Q: The target is TonB from Parvularcula, possibly just one domain of it: MISTKKSARASIPAALAAVFLGSVGSSFAMAQEPALVKAVPPEYPRAAERRDLEGEVIVSIVVGDDGSVSSATVVSATPPGIFDTAATRAVQRWKFEPGKPATLTKKIQFKLTG

The starting binder is a nanobody: QVQLQESGGGLVQPGGSLRLSCAASGFTSDIYLMGWFRQAPGKEREFVAASITSDGSTNYADSVKGRFTISTDNAKNTVYLQMNSLNSGDTAVYYCAALPESRSDQLIGDDGFYWGQGTQVTVSS

Structure prediction before any mutation:
């Protein structure tokens, strides 16, 4: 009974959560993802804000033993070249639960507030 | 029934080259991107390169930029990784990865990708 990881409910797709929770026979495998302890929001690029551009970046994140982000690499960006650096700079300042090194893939969305 | 079949790994001298390939089959939706990750002994799996199927755009890890080139044959759902100027830090199991359109909005951890079984690349003198 090693897994005590609690997933945030706000953004988890129901189908994905059901698949992992339904795999009772391997519960400890589903709890390998470290929890995000400190989230740093990305800084919206000023040029994109002036042009009312929105987008998203998929980032591959390597989490080290101490919960820090040892690597953050753009897997894809839409549109390319606009939000890339803002996403990786923010992710590099995130902190995860220590003791669960892993590679994660996260989508960072850039939406303008009204 | 989804399958990713890798080939092209092997033993190579420092400075040498290898070309990996990976053929995808069994997908029921279009593939959004295909790419490569690698895992060296004692390390976490890390991203290497990816190509978006619709426009051919590519992204690379800094450690391979300028040395590795990803390319695709979309008619065959096949992705290639040309690896040049190999060094001992490139020794790893290389995994093919595919992200279907149906999962591109649901990336939580590694669950969005389908993975191949991996091919060993060993760089040694």
């Amino acid at each position: 009974m090693i897994s005590t990881k609690k997933s945030a409910r706000a953004s988890i797709p129901a189908a994905l959560a059901a698949v992992f929770l339904g795999s009772v026979g391997s519960s400890f495998a589903m709890a390998q993802e470290p929890a995000l302890v400190k989230a740093v929001p990305p800084e919206y690029p000023r040029a994109a804000e002036r042009r009312d551009l929105e987008g998203e970046v998929i980032v591959s994140i390597v989490v080290g033993d101490d919960g820090s982000v040892s690597s953050a690499t753009v897997v894809s960006a839409t549109p390319p070249g606009i939000f890339d650096t803002a996403a990786t700079r923010a992710v590099q300042r995130w902190k995860f639960e220590p003791g669960k090194p892993a590679t994660l893939t996260k989508k960072i969305q850039f939406k303008l507030t009204g | 029934q989804v399958q990713l079949q890798e080939s092209g790994g092997g033993l190579v001298q420092p400075g040498g080259s290898l070309r990996l390939s990976c053929a995808a089959s069994g997908f029921t939706s279009d593939i959004y991107l295909m790419g490569w990750f690698r895992q060296a002994p004692g390390k976490e799996r890390e991203f290497v390169a990816a190509s978006i199927t619709s426009d051919g755009s590519t992204n690379y890890a800094d450690s391979v930029k300028g040395r590795f080139t990803i390319s695709t044959d979309n008619a065959k759902n096949t992705v290639y990784l040309q690896m040049n100027s190999l060094n001992s830090g490139d020794t790893a199991v290389y995994y093919c990865a595919a992200l279907p359109e149906s999962r591109s909005d649901q990336l939580i951890g590694d669950d969005g990708f389908y993975w191949g079984q991996g091919t060993q690349v060993t760089v040694s003198s």

Where does it sit?

A: On a site made mostly of beta strands. Every structure and binding outcome here comes from evaluating computer models, not from measurement. Numbering runs sequentially along each chain, without an antibody scheme. Each round alters the parent, the best binder so far.

Q: Round 1 puts phenylalanine in place of Leu99 and tyrosine in place of Leu107, both in CDR3. Leu99 grazes target Ile58, and Leu107 rests against it. What happens?

A: Computed binding drops sharply. No reliable pose emerges, so neither replacement can be singled out.

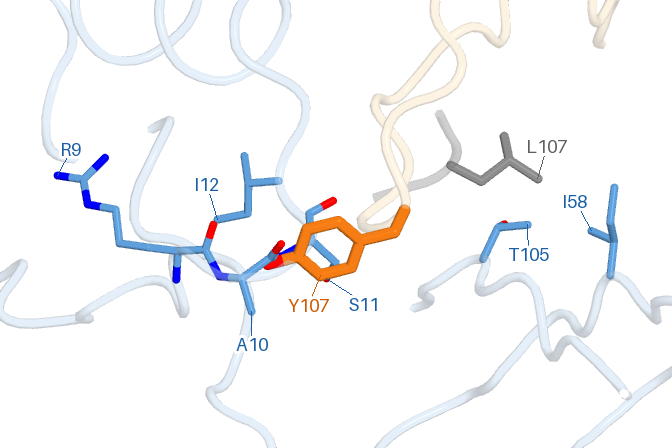
Tyrosine in place of Leu107, overlaid on the parent's pose near target Ile58 and Thr105, with the old side chain gray, the new orange and the target blue. These views use one predicted model apiece and draw its polar contacts as dashes; some don't hold up in repeat predictions, and the text doesn't count them.

Q: Round 2 has phenylalanine in place of Tyr32, tryptophan in place of Leu107 and glycine in place of Asp111. Tyr32, in CDR1, brushes target Ile58, Ser76 and Thr78; Asp111 has no steady partner.

A: The modelled interaction gets weaker. The pose shifts, Trp107 lies against target Lys106 instead of Ile58, and binder Phe47 loses target Ser60. The bulky indole may not fit leucine's spot.

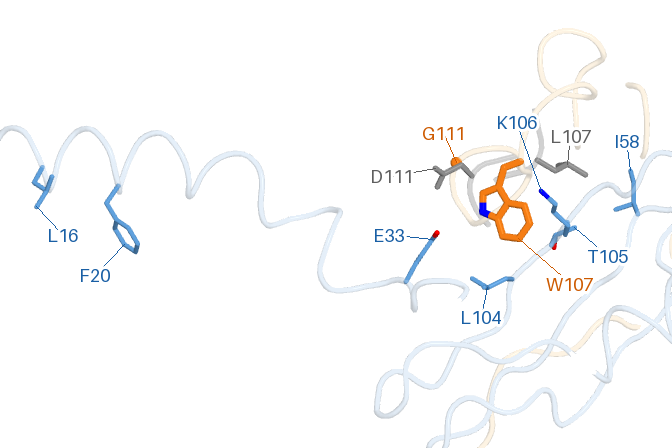
Tryptophan in place of Leu107 and glycine in place of Asp111, with target Ile58 and Lys106.

Q: Round 3 tries glutamate in place of Asp105 and threonine in place of Leu107. Asp105 forms a salt bridge with target Lys107, close to the like-charged target Glu56.

A: The calculation strongly disfavors the pair, leaving the pose uncertain. A longer acid might misalign the bridge, and threonine offers less hydrophobic surface.

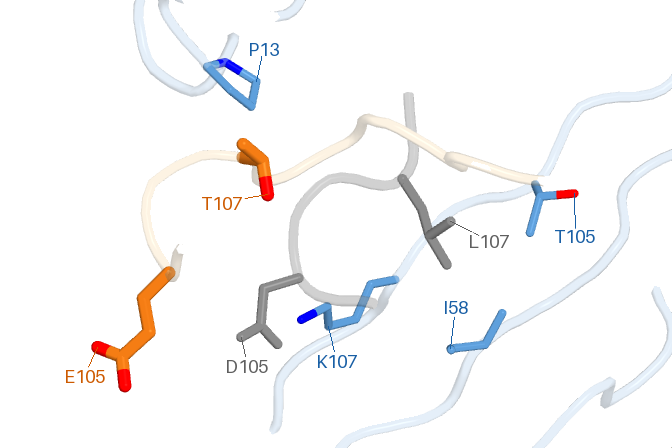
Glutamate in place of Asp105 and threonine in place of Leu107, overlaid near target Ile58 and Lys107.

Q: Round 4 uses valine in place of Leu33, isoleucine in place of Leu107 and histidine in place of Asp111. Leu33, in CDR1, just reaches target Val75.

A: Computed binding goes down, with no dependable pose to explain why.

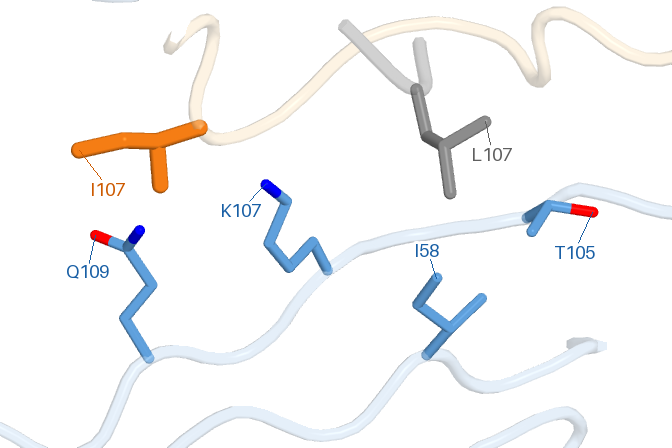
Isoleucine in place of Leu107, overlaid near target Ile58 and Thr105.

Q: Round 5 puts tyrosine in place of Ala50, tryptophan in place of Leu107 and leucine in place of Asp110. Ala50, in CDR2, skims target Val75, and Asp110 skims target Thr103 through Thr105.

A: This is predicted to be highly deleterious. The pose is unresolved, though added bulk could crowd the interface.

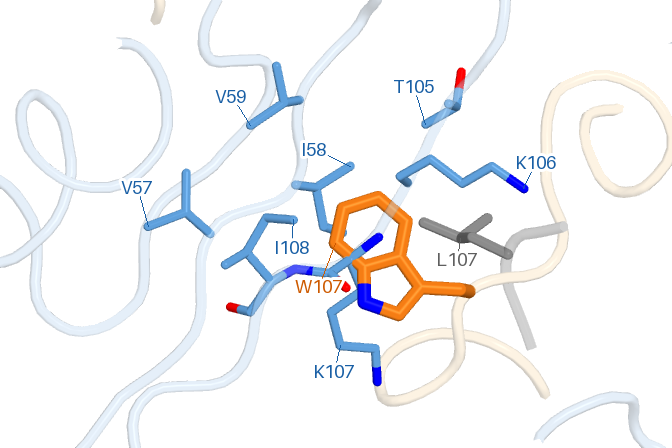
Tryptophan in place of Leu107, overlaid near target Ile58 and Lys106.

Q: Round 6 has arginine in place of Tyr32, aspartate in place of Ser104 and asparagine in place of Gly109. Ser104 makes a backbone hydrogen bond to target Lys107; Gly109 grazes target Glu33, Leu104 and Thr105.

A: The modelled interaction gets much weaker. Without a trustworthy pose, the cause stays open.

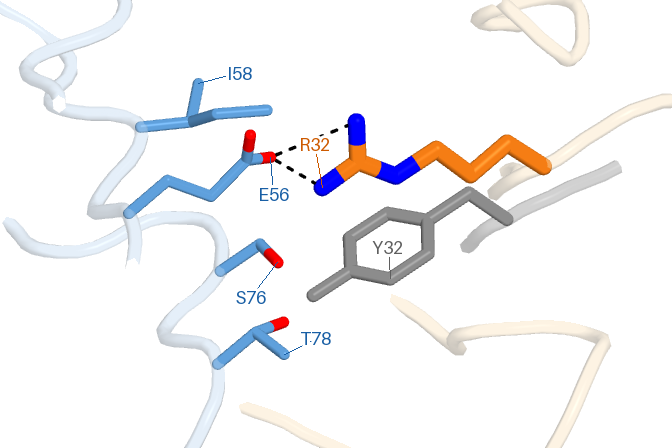
Arginine in place of Tyr32, with target Glu56, Ile58, Ser76 and Thr78.

Q: What about round 7, asparagine in place of Asp111, which lacks a stable contact?

A: It is predicted to be about neutral. The pose shifts and Asn111 brushes target Val24 and Met30, so this charge seems to matter little. The parent stays.

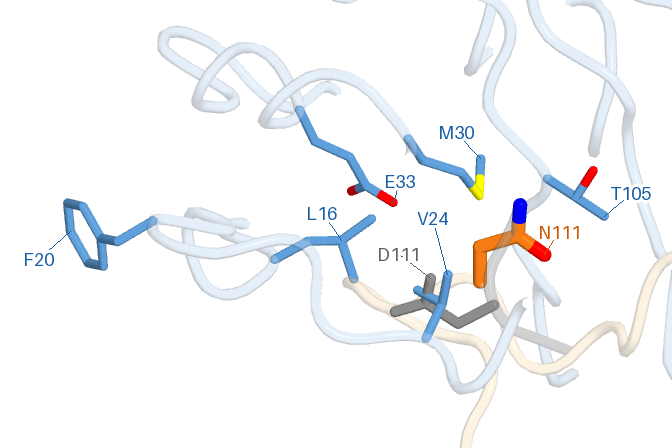
Asparagine in place of Asp111, with target Val24 and Met30.

Q: Round 8 combines leucine in place of Ala50, serine in place of Ile52 and leucine in place of Ile108. Ile52 sits against target Ser76; Ile108 lightly meets target Glu33, Thr105 and Lys106.

A: Computed binding falls steeply, and no clear pose forms. Disturbed CDR2 packing is one possibility.

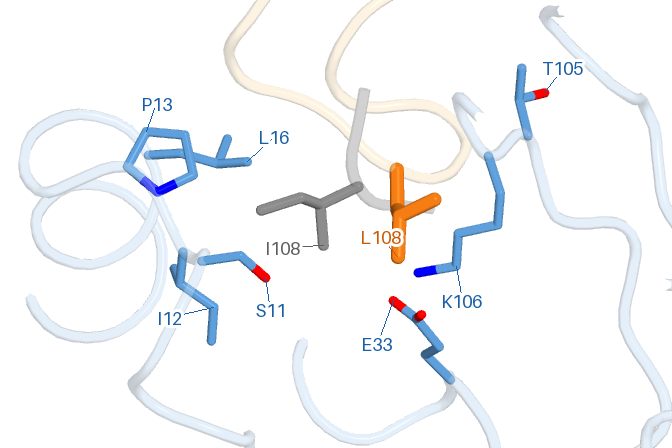
Leucine in place of Ile108, overlaid near target Glu33, Thr105 and Lys106.

Q: Round 9 puts glycine in place of Asp105, phenylalanine in place of Gly109 and threonine in place of Asp110. Of these, only Asp105 has a firm partner, target Lys107.

A: The set is heavily disfavored by the calculation. The pose is uncertain, but glycine cannot keep the salt bridge, which may contribute.

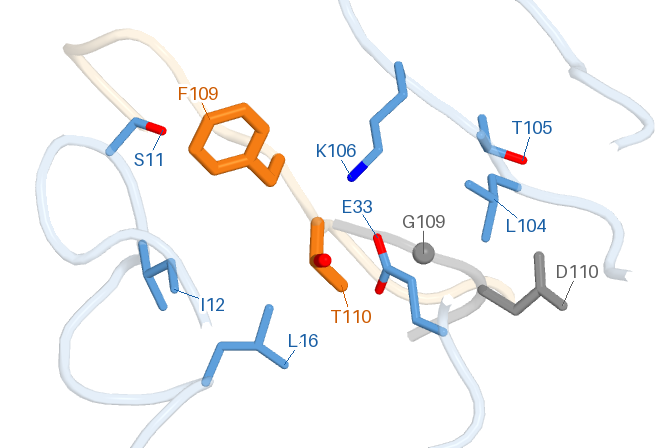
Phenylalanine in place of Gly109 and threonine in place of Asp110, overlaid near target Leu104 and Thr105.

Q: Round 10 has isoleucine in place of Ser104 and tyrosine in place of Leu107, at the contacts with target Lys107 and Ile58.

A: The modelled interaction weakens, with no settled pose. Every variant lacking Leu107 has fared worse, suggesting leucine suits target Ile58, though it never changes alone.

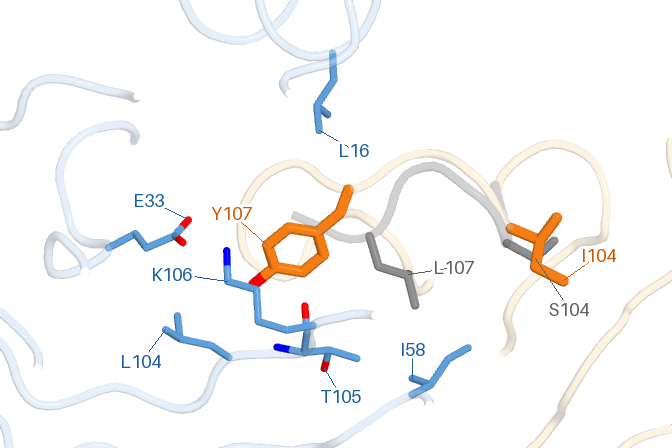
Isoleucine in place of Ser104 and tyrosine in place of Leu107, overlaid near target Ile58 and Thr105.

Q: And round 11, lysine in place of Phe113, the CDR3 ring lying against target Thr105?

A: Computed binding goes far down. No reliable pose remains, but a flexible, charged chain probably cannot reproduce the ring's packing.

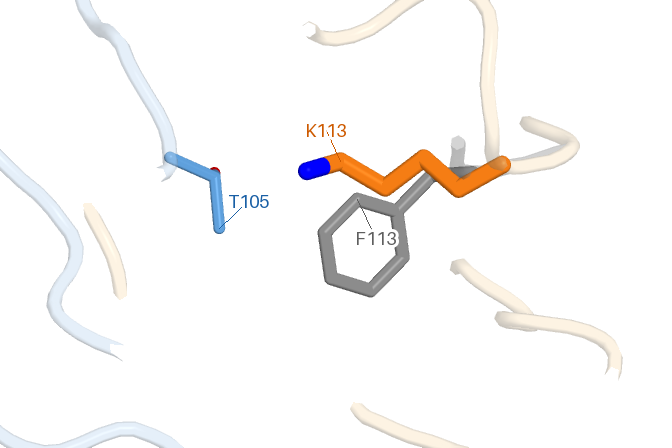
Lysine in place of Phe113, overlaid near target Thr105.

Q: Round 12 tries alanine in place of Leu107, leucine in place of Ile108 and phenylalanine in place of Asp111. Only Leu107 packs closely, against target Ile58.

A: The prediction is strongly deleterious, with the pose undetermined. Alanine may be too short to reach target Ile58. The starting design is still the parent.

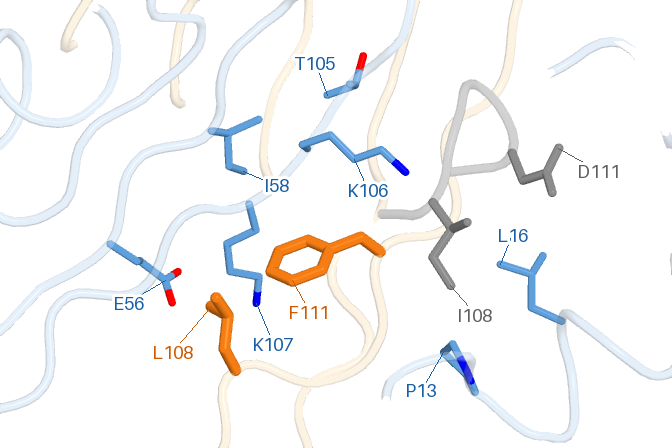
Leucine in place of Ile108 and phenylalanine in place of Asp111, overlaid near target Thr105 and Lys106.

Q: Round 13 puts alanine in place of Ser104, which bonds to target Lys107, and lysine in place of Ile108, which grazes target Glu33, Thr105 and Lys106.

A: Computed binding goes up, and this becomes the parent. The pose shifts, Ala104 keeps the backbone hydrogen bond, and Lys108 only skims target Thr105. These contacts don't explain the gain.

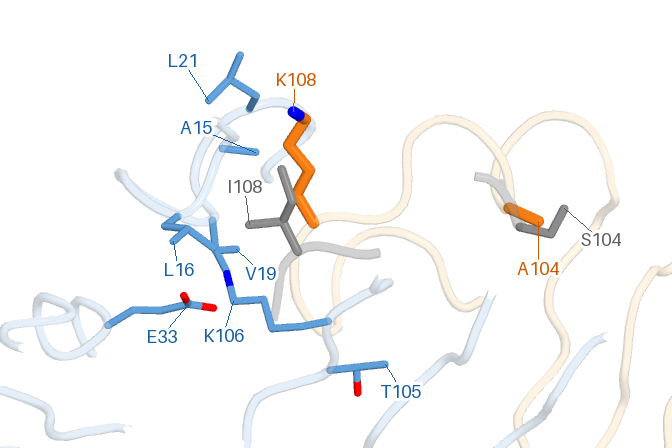
Alanine in place of Ser104 and lysine in place of Ile108, with target Glu33, Thr105 and Lys106.

Q: Round 14 is lysine in place of Ile52, the CDR2 residue against target Ser76.

A: The modelled interaction gets much stronger, giving a new parent. Lys52 hydrogen-bonds to target Thr78 and the backbone of target Ala77. Binder Leu33 now packs against target Ser76, while binder Leu107 loses a contact with target Thr105. Lysine's amine likely reaches oxygen atoms that isoleucine cannot bond with.

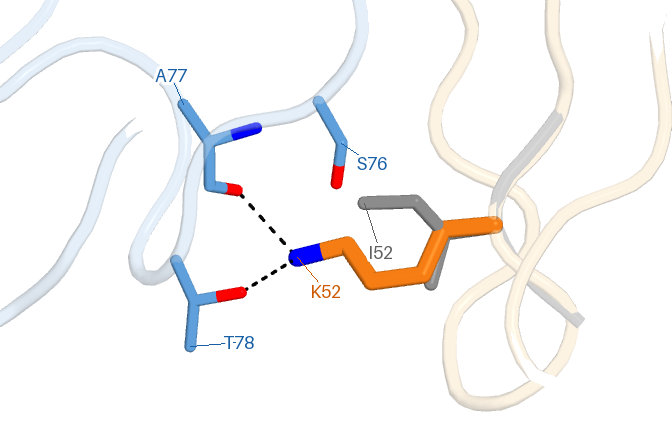
Lysine in place of Ile52, with the old binder overlaid on the new pose, near target Ser76, Ala77 and Thr78.

Q: Round 15 has asparagine in place of Tyr32 and valine in place of Asn59. Tyr32 now hydrogen-bonds to target Glu56 and Thr78. Asn59, in CDR2, rests on target Val74 and Val75, bonding to the latter's backbone.

A: The calculation disfavors this by a wide margin. Val59 keeps the packing without the bond, and Asn32 merely brushes target Ile58. Binder Leu33 loses target Ser76, though binder Leu107 regains target Thr105. Lost hydrogen bonds at either replaced position are the likely cost.

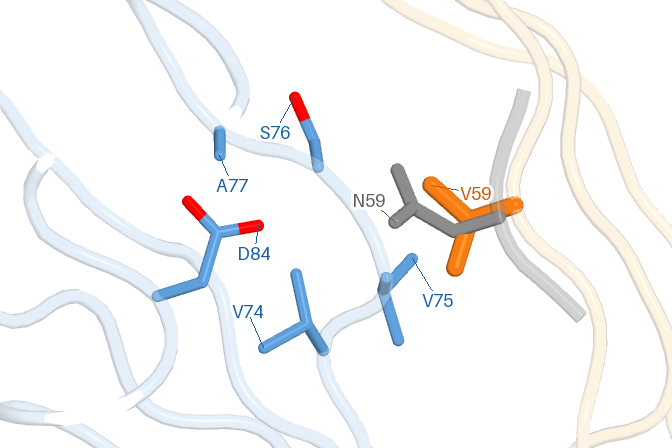
Valine in place of Asn59, with target Val74 and Val75.

Q: Round 16 uses histidine in place of Tyr32, valine in place of Leu33 and valine in place of Ala104. Their current target partners are Glu56 and Thr78 for the tyrosine, Ser76 for the leucine and Lys107 for the alanine.

A: This is predicted to be beneficial, and all three carry forward. In a shifted pose, His32 hydrogen-bonds to target Ser76, Val33 nestles against target Val75 and Ser76, and binder Ser57 meets target Pro80. Val104 loses the backbone bond. Smaller CDR1 residues may fit this strand better, but no replacement is isolated.

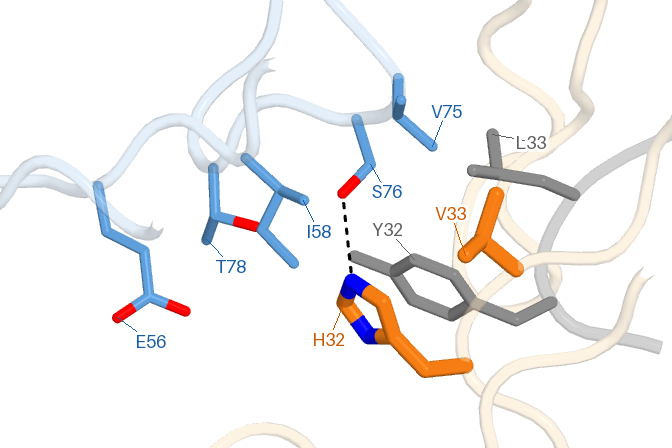
Histidine in place of Tyr32 and valine in place of Leu33, with target Val75 and Ser76.

Q: What of round 17, arginine in place of Lys108, which now has no steady partner?

A: Computed binding is essentially unchanged, so the parent stays. Arg108 just reaches target Glu33, apparently too loosely to matter.

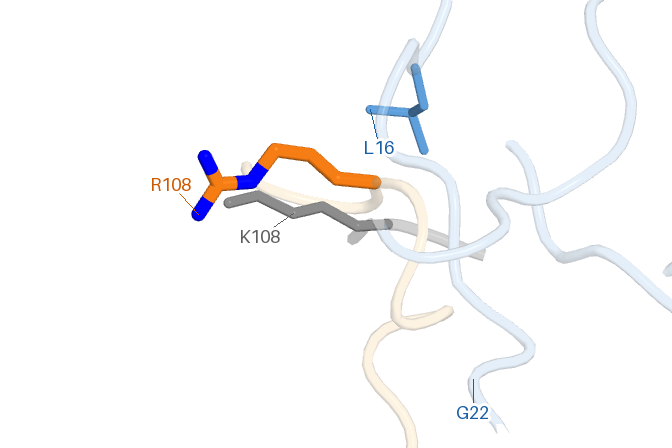
Arginine in place of Lys108, with target Leu16 and Gly22.

Q: Round 18 is lysine in place of Val33, which sits against target Val75 and Ser76.

A: The modelled interaction becomes far weaker, with no credible pose. A long, charged chain probably suits this snug spot poorly.

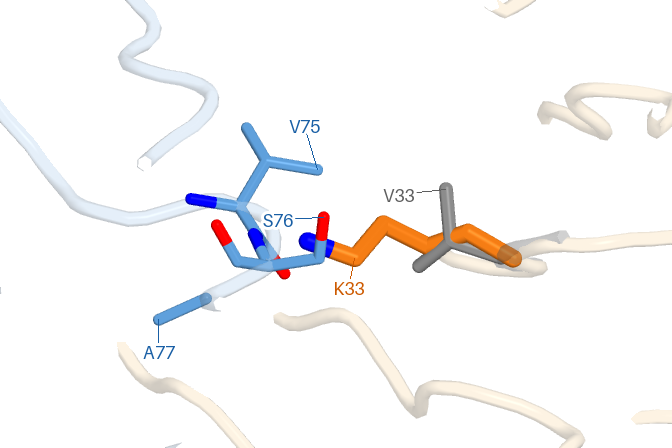
Lysine in place of Val33, overlaid near target Val75, Ser76 and Ala77.

Q: Which design is best overall?

A: The one from round 16, with His32, Val33, Lys52, Val104 and Lys108. Its interface is confidently modelled, and its predicted binding is far stronger than the start's: QVQLQESGGGLVQPGGSLRLSCAASGFTSDIHVMGWFRQAPGKEREFVAASKTSDGSTNYADSVKGRFTISTDNAKNTVYLQMNSLNSGDTAVYYCAALPESRVDQLKGDDGFYWGQGTQVTVSS

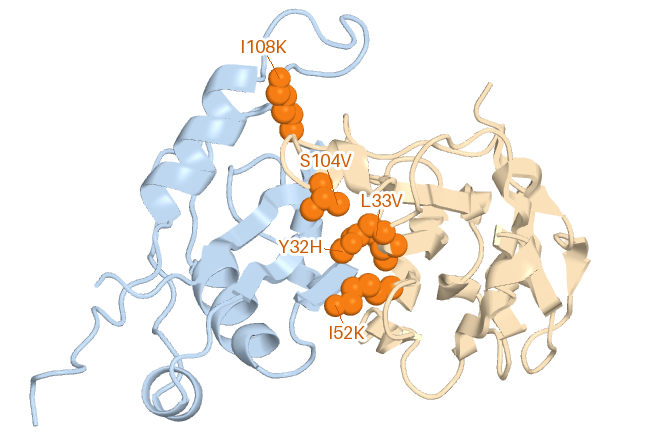
The final complex, target pale blue and binder pale orange, with side chains that differ from the start as orange spheres.

Q: What does this target want from a binder?

A: The predictions favor hydrogen bonds and compact packing along target Val74 through Thr78. The clearest case is binder Lys52, a long donor reaching target Ala77 and Thr78, alongside the binder's polar His32 and Asn59 and small, hydrophobic Val33.

In CDR3, they favor keeping Leu107 against target Ile58 and Thr105, aromatic Phe113 on target Thr105, and Asp105 paired with target Lys107. The framework's contacts go untested: Glu44 meets target Pro101 and Ala102, Arg45 meets target Thr103, and Phe47 meets target Ser60, Thr73 and Val75.

Binder positions 108 and 111 appear to tolerate conservative replacements. The predictions argue against lysine at binder positions 33 and 113 and, less certainly because other replacements come with them, against changing binder Asn59, Asp105 or Leu107.